Side-chain edits in a nanobody designed against a Thermoproteus PaREP1 domain protein

The target is a PaREP1 domain-containing protein from Thermoproteus.

Target sequence: MVCERWERLMQQAERQGNKGKALEFKEKLVECLVYQTRSLVAERRLDEAEALIKQGRDVAKKYGIEELSFHLDLAEREIKAIRERRAKATAQSS

Starting nanobody, numbered sequentially along the chain: QVQLVESGGGSVQAGGSLRLSCAASGSTSSIKTMAWFRQAPGKGREGVAVISNGKATNDAVKGRFTISQDNAKNTLYLQMNSLKPEDTAMYYCAAVEIRLKLSSAFKPAFYYYWGQGTQVTVSS

A model of the two together, with the target as the first chain:
Amino acid sequence: MVCERWERLMQQAERQGNKGKALEFKEKLVECLVYQTRSLVAERRLDEAEALIKQGRDVAKKYGIEELSFHLDLAEREIKAIRERRAKATAQSS
Amino acid sequence: QVQLVESGGGSVQAGGSLRLSCAASGSTSSIKTMAWFRQAPGKGREGVAVISNGKATNDAVKGRFTISQDNAKNTLYLQMNSLKPEDTAMYYCAAVEIRLKLSSAFKPAFYYYWGQGTQVTVSS
Repeated sequence: MVCERWERLMQQAERQGNKGKALEFKEKLVECLVYQTRSLVAERRLDEAEALIKQGRDVAKKYGIEELSFHLDLAEREIKAIRERRAKATAQSS
Repeated sequence: QVQLVESGGGSVQAGGSLRLSCAASGSTSSIKTMAWFRQAPGKGREGVAVISNGKATNDAVKGRFTISQDNAKNTLYLQMNSLKPEDTAMYYCAAVEIRLKLSSAFKPAFYYYWGQGTQVTVSS
């Protein structure tokens, strides 16, 4: 699971009552998910990017992370745009 | 749906000053965070300064560079003073439609909109 280490560390810090570390690991989890999603889109690995977006939305909902949800929505819009350009290019080649 | 265009780069002697501008156009009212990044040859992209929700933060060049916006928030500036040869880099304007925490604000991966960059060259 991509970025799972940061989620486990965040949960561990929460169980130990270490709010400072829990926040730090939460921020690393968000950064990891956004970075990996953006990297997959840049490499045009769109199906993998969509799968990661679905995972990331579950994480965002589970922990109430609006910043993560917003970034995943932007990535999904970019994927839609790429697929529309590909569909147009393929139609012209046929 | 945002275009960013940098200007104001060029060649300058060490100790000199330059002011970079970044003109934003398109759906600019949705932008919450803007930043300057730089990339020297053979190095990664480095966050220089960020402005989010009207608050400026400078990271890499403490005290020498100042980020600012005009009242319309359509133009971002970087005032660069006391320039040194190590400041030689391509300077990029970046923007995103969400407010970023400080820990995220200097990471290039969080920015969706980028200009093409403007070169700054500082000679000894």

All structures and effects on binding described here are computed, not measured, and may be mistaken.

The first mutant carries K107R and F110L in the binder's CDR3 loop. The starting design has no reliably placed binding mode, so neither old residue has a known partner. The mutant ranks worse. It keeps a positive charge and gives up an aromatic ring, but its placement is just as uncertain.

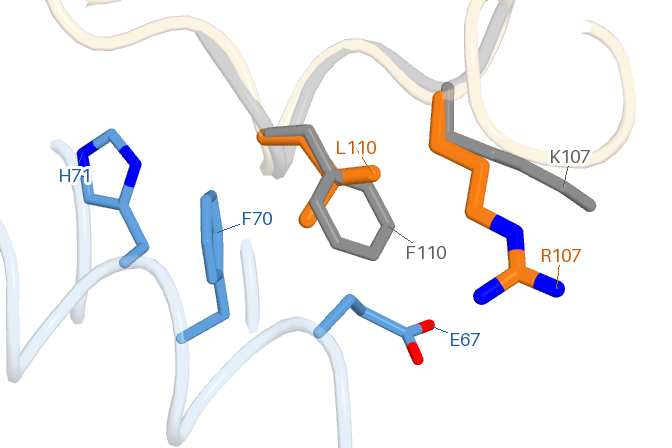
K107R and F110L near target Glu67, Phe70 and His71, with the old binder laid onto the new pose; in close-ups, old side chains are gray, new ones orange and target residues blue. Throughout, dashed lines are the polar contacts of just the one model drawn; the text goes by what most predictions agree on, which may be fewer bonds.

Next, E97M and I98Y replace an acid and a branched hydrophobic residue in CDR3 of the starting design, again with no established contacts. This pair ranks worse, and no dependable pose emerges to explain why.

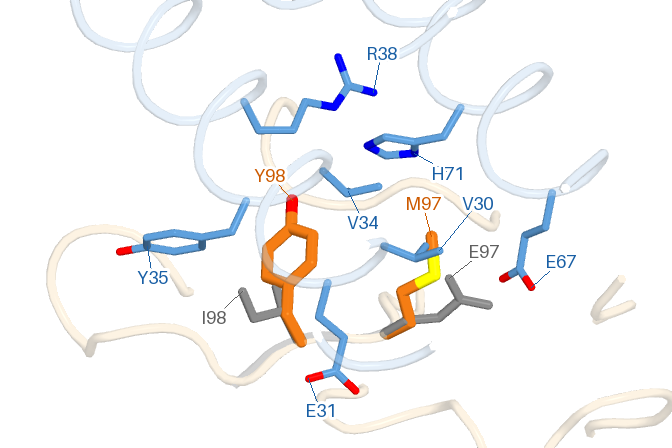
E97M and I98Y near target Glu31, Val34 and His71, with the old binder laid onto the new pose.

F110P and Y112W exchange two CDR3 aromatics, whose partners are unknown, for a backbone-constraining proline and a larger tryptophan. The result is a worse rank. The binder remains unplaced, and the effects of the edits cannot be separated.

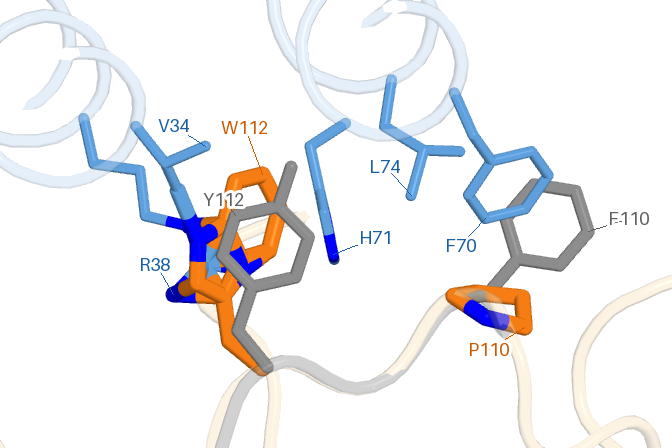
F110P and Y112W near target Val34, His71 and Leu74, with the old binder laid onto the new pose.

Another mutant combines I98Y with Y112A, adding a ring at one CDR3 position and removing one at another. Neither old side chain has an assignable contact. It ranks worse than the starting design and offers no trustworthy interface to interpret.

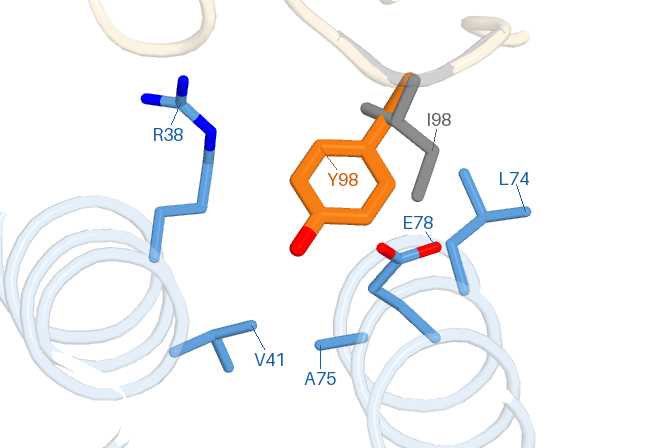
I98Y near target Arg38, Leu74 and Glu78, with the old binder laid onto the new pose.

Y112F removes only the hydroxyl of binder Tyr112, whose surroundings are still undefined. The rank is worse. The hydroxyl may be useful, although the uncertain pose cannot show how.

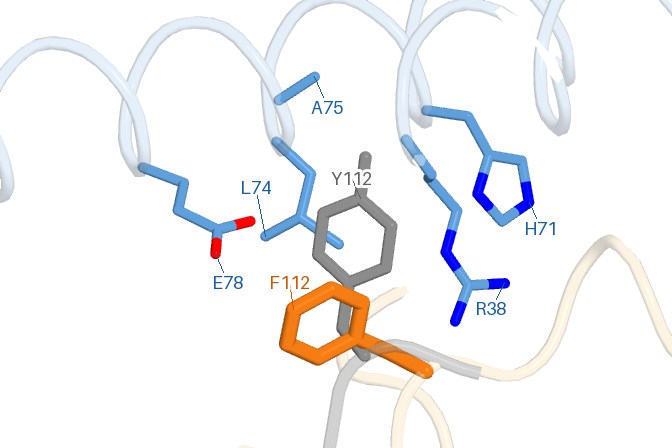
Y112F near target Arg38, His71 and Leu74.

I98N and Y111F make one CDR3 side chain polar and strip the hydroxyl from another, both without known partners. This mutant ranks about the same and still lacks a settled pose. The starting sequence remains the best design so far.

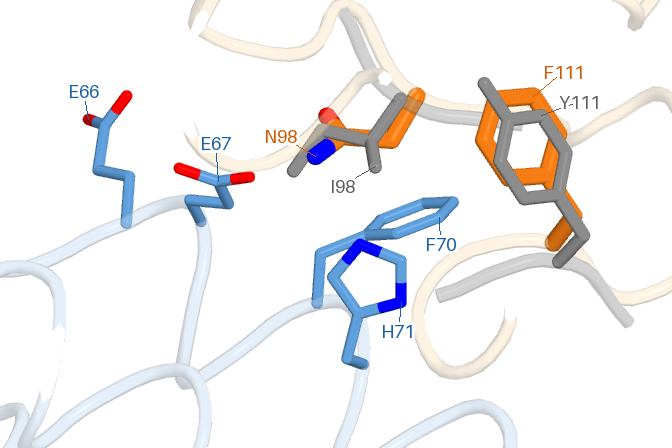
I98N and Y111F near target Glu67, Phe70 and His71.

A109V adds two methyl groups to CDR3 residue Ala109, which has no defined contact. The mutant ranks far better and becomes the best design so far. The binder now takes up a credible position against the target's helices. Its Val109 rests against target Val34 and Tyr35, and the backbone at this position hydrogen-bonds to target Arg38. Valine probably covers a hydrophobic patch that alanine is too small to fill, and its branching may also steady the loop.

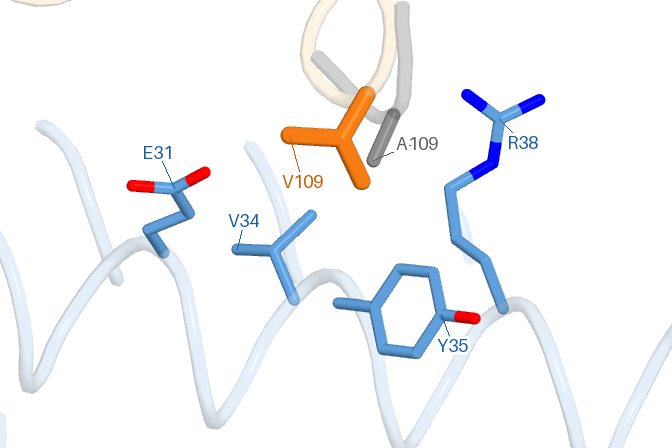
A109V near target Glu31, Val34, Tyr35 and Arg38.

With Val109 in place, E97A and S103K alter two polar CDR3 residues. Binder Glu97 forms a salt bridge with target Arg77, while binder Ser103 lies against target Glu27 and hydrogen-bonds to it. The pair ranks far worse. Lys103 gains a salt bridge to Glu27, but Ala97 makes no lasting contact. Binder Tyr112 also loses touch with target Ala75, and binder Tyr113 loses its hydrogen bond to Arg77. The new charge pair seems not to make up for these losses, though neither edit can be blamed alone.

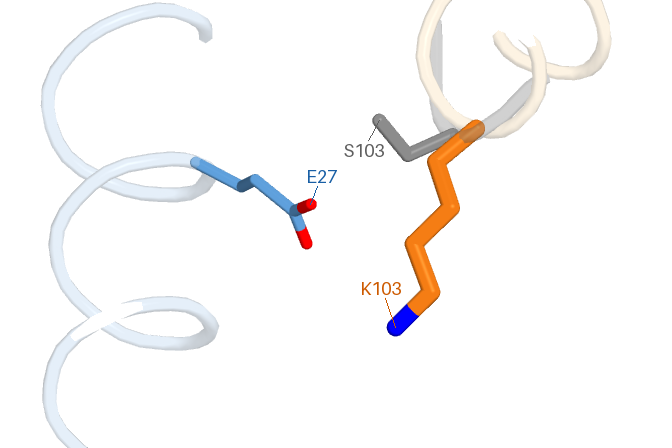
S103K beside target Glu27.

Y112M changes a CDR3 tyrosine that, in the best design so far, touches target Arg38, Leu74 and Ala75 and hydrogen-bonds to the backbone of target His71. The mutant ranks worse. Methionine keeps only the Leu74 contact. Elsewhere, binder Ser103 no longer rests on target Glu27, and the bond from binder Tyr113 to target Arg77 disappears. The site appears to suit a broad ring tipped with a hydrogen-bond donor, which would also fit the earlier result with phenylalanine.

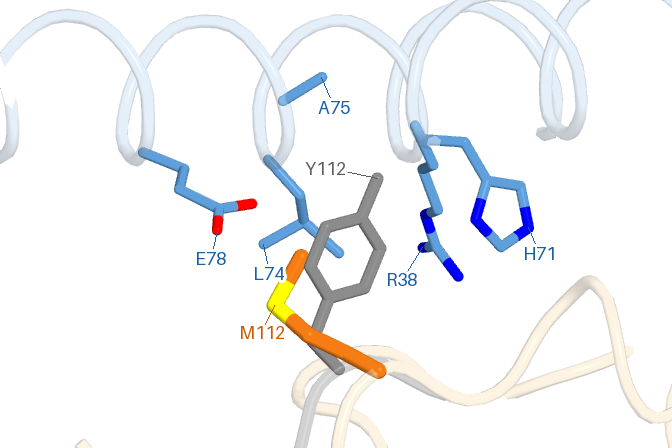
Y112M near target Arg38, His71, Leu74 and Ala75.

R99H and K101S replace two long, basic CDR3 side chains. Binder Arg99 has no persistent partner, and binder Lys101 only grazes target Glu67. This mutant ranks better, and both edits join A109V in the best design so far. His99 also stays clear of the target, whereas Ser101 hydrogen-bonds to Glu67 through both its backbone and its side chain. A short hydroxyl side chain may hold this carboxylate more precisely than a flexible lysine does, but a contribution from His99 cannot be excluded.

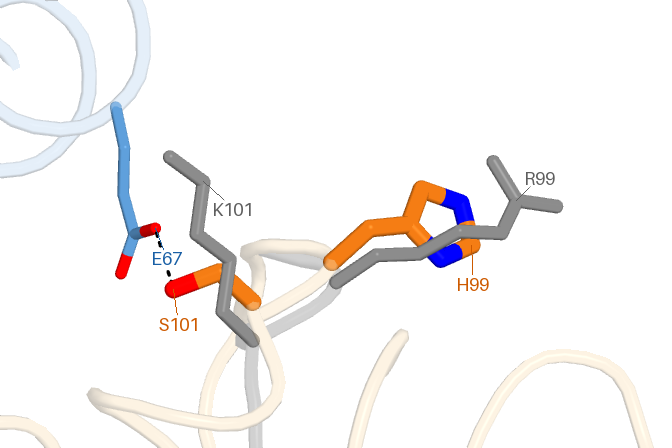
R99H and K101S, with target Glu67.

F110L now appears as a single edit. Binder Phe110 sits among target Val30, Glu31, Val34 and His71. The rank is far worse, and the binder can no longer be placed with confidence. Leucine is hydrophobic too, so the likely requirement is the size and flat shape of the ring, which reaches target residues far apart in sequence.

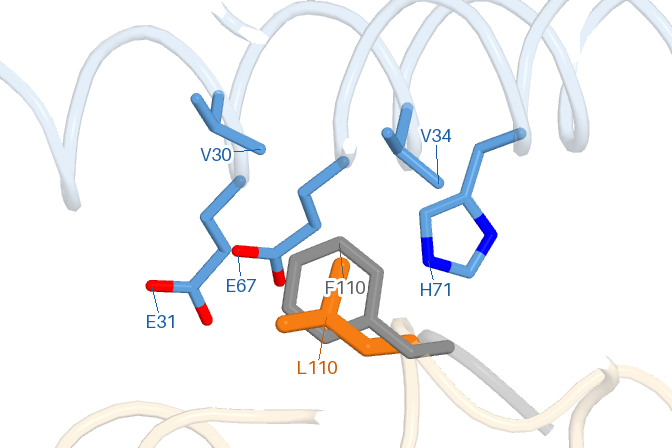
F110L near target Val30, Glu31, Val34 and His71.

F110I and Y111Q replace that same ring and its CDR3 neighbor Tyr111, whose backbone hydrogen-bonds to target Arg38. This mutant ranks far worse than the best design so far and has no dependable pose. Given the leucine result, losing Phe110 could be sufficient explanation, so the effect of glutamine is unknown.

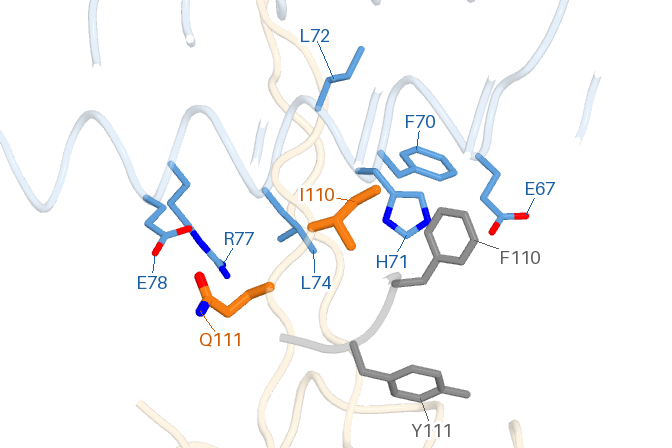
F110I and Y111Q near target Phe70, His71 and Leu74, with the mutant laid onto the earlier design's pose.

E97R reverses the charge of binder Glu97, which touches target Leu74 and pairs with target Arg77. It comes with V109P, at the binder residue that contacts target Val34, Tyr35 and Arg38. Together they rank far worse, and the defined pose is lost. Arginine could repel Arg77, while proline restricts the backbone and reshapes the hydrophobic contact. Either edit, or both, could be responsible.

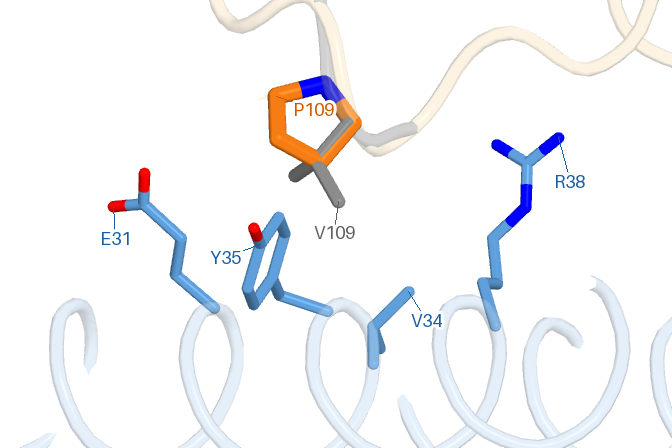
V109P near target Val34, Tyr35 and Arg38, with the mutant laid onto the earlier design's pose.

I98V shortens a CDR3 side chain that lies against target Phe70, His71 and Leu74. The rank is essentially unchanged, and the edit is not carried forward. Val98 retains only Phe70, but binder Val96 and Glu97 now touch that ring too, and binder Tyr112 gains a hydrogen bond to His71. The salt bridge from Glu97 to target Arg77 is lost. The rearranged contacts apparently compensate, which suggests that this salt bridge is not indispensable.

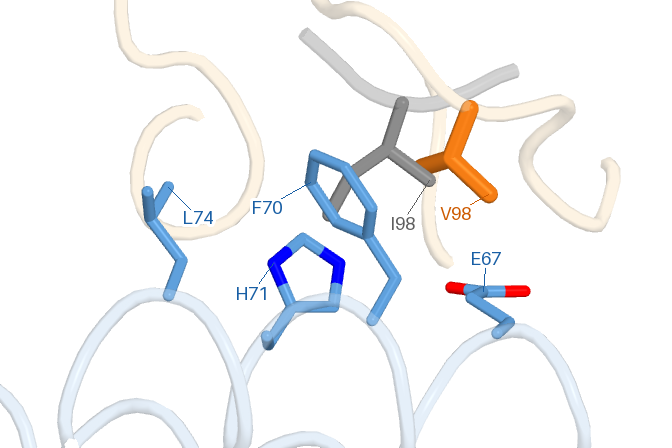
I98V near target Phe70, His71 and Leu74.

N53G removes a side chain in the binder's CDR2 that has no regular contact with the target. The mutant ranks about level with the best design so far, which keeps Asn53. Glycine makes no contact either, as expected for a position outside the interface.

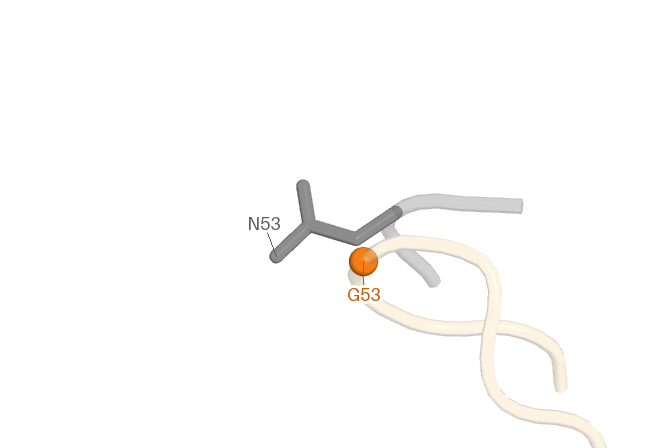
N53G, with no target residue close enough to be drawn.

V96T and E97L make one CDR3 position more polar and the next hydrophobic. Binder Val96 just brushes target Leu74, while binder Glu97 touches Leu74 and pairs with target Arg77. The outcome is a far worse rank. Thr96 has no stable contact, and Leu97 meets target Phe70 and Leu74 but cannot form the salt bridge. The pose shifts: binder Ile98 leaves target Phe70, His71 and Leu74 for Val30 and Val34, and binder Leu100 reaches target Glu31. The added hydrophobic surface may favor a less suitable alignment of the loop, although the two edits are not separated.

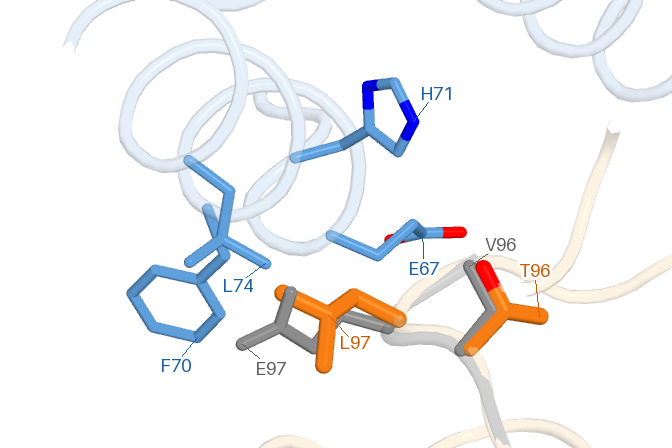
V96T and E97L near target Phe70, His71 and Leu74, with the old binder laid onto the new pose.

The best design overall carries R99H, K101S and A109V. It ranks far better than the start, and its predicted interface is of moderate confidence.

Final sequence: QVQLVESGGGSVQAGGSLRLSCAASGSTSSIKTMAWFRQAPGKGREGVAVISNGKATNDAVKGRFTISQDNAKNTLYLQMNSLKPEDTAMYYCAAVEIHLSLSSAFKPVFYYYWGQGTQVTVSS

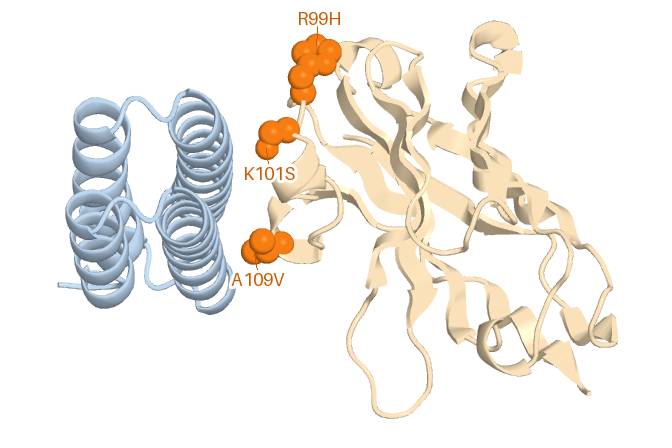
The final complex, with the target in pale blue, the binder in pale orange and the side chains that differ from the start as orange spheres.

The predictions favor a CDR3 loop that lays hydrophobic side chains across the target's helices. Binder position 109 does best with valine, against target Val34 and Tyr35, and position 110 with phenylalanine, among target Val30, Glu31, Val34 and His71. Position 112 favors tyrosine, which contacts target Arg38 and Leu74 and bonds to the His71 backbone. Position 98, by target Phe70, accepts isoleucine or valine. The binder backbone at 109 and 111 hydrogen-bonds to target Arg38.

Around this core, the models favor polar partners for the target's charges. Binder Ser101 and Ser104 bond to target Glu67, Ser103 bonds to target Glu27, Lys107 pairs with target Glu31, and Glu97 pairs with target Arg77, though none of these is tested by a single edit. The predictions argue most directly against aliphatic replacements for binder Phe110 or Tyr112 and against a return to alanine at 109. Replacing Glu97 or putting proline at 109 also looks unfavorable, but that evidence comes only from paired edits.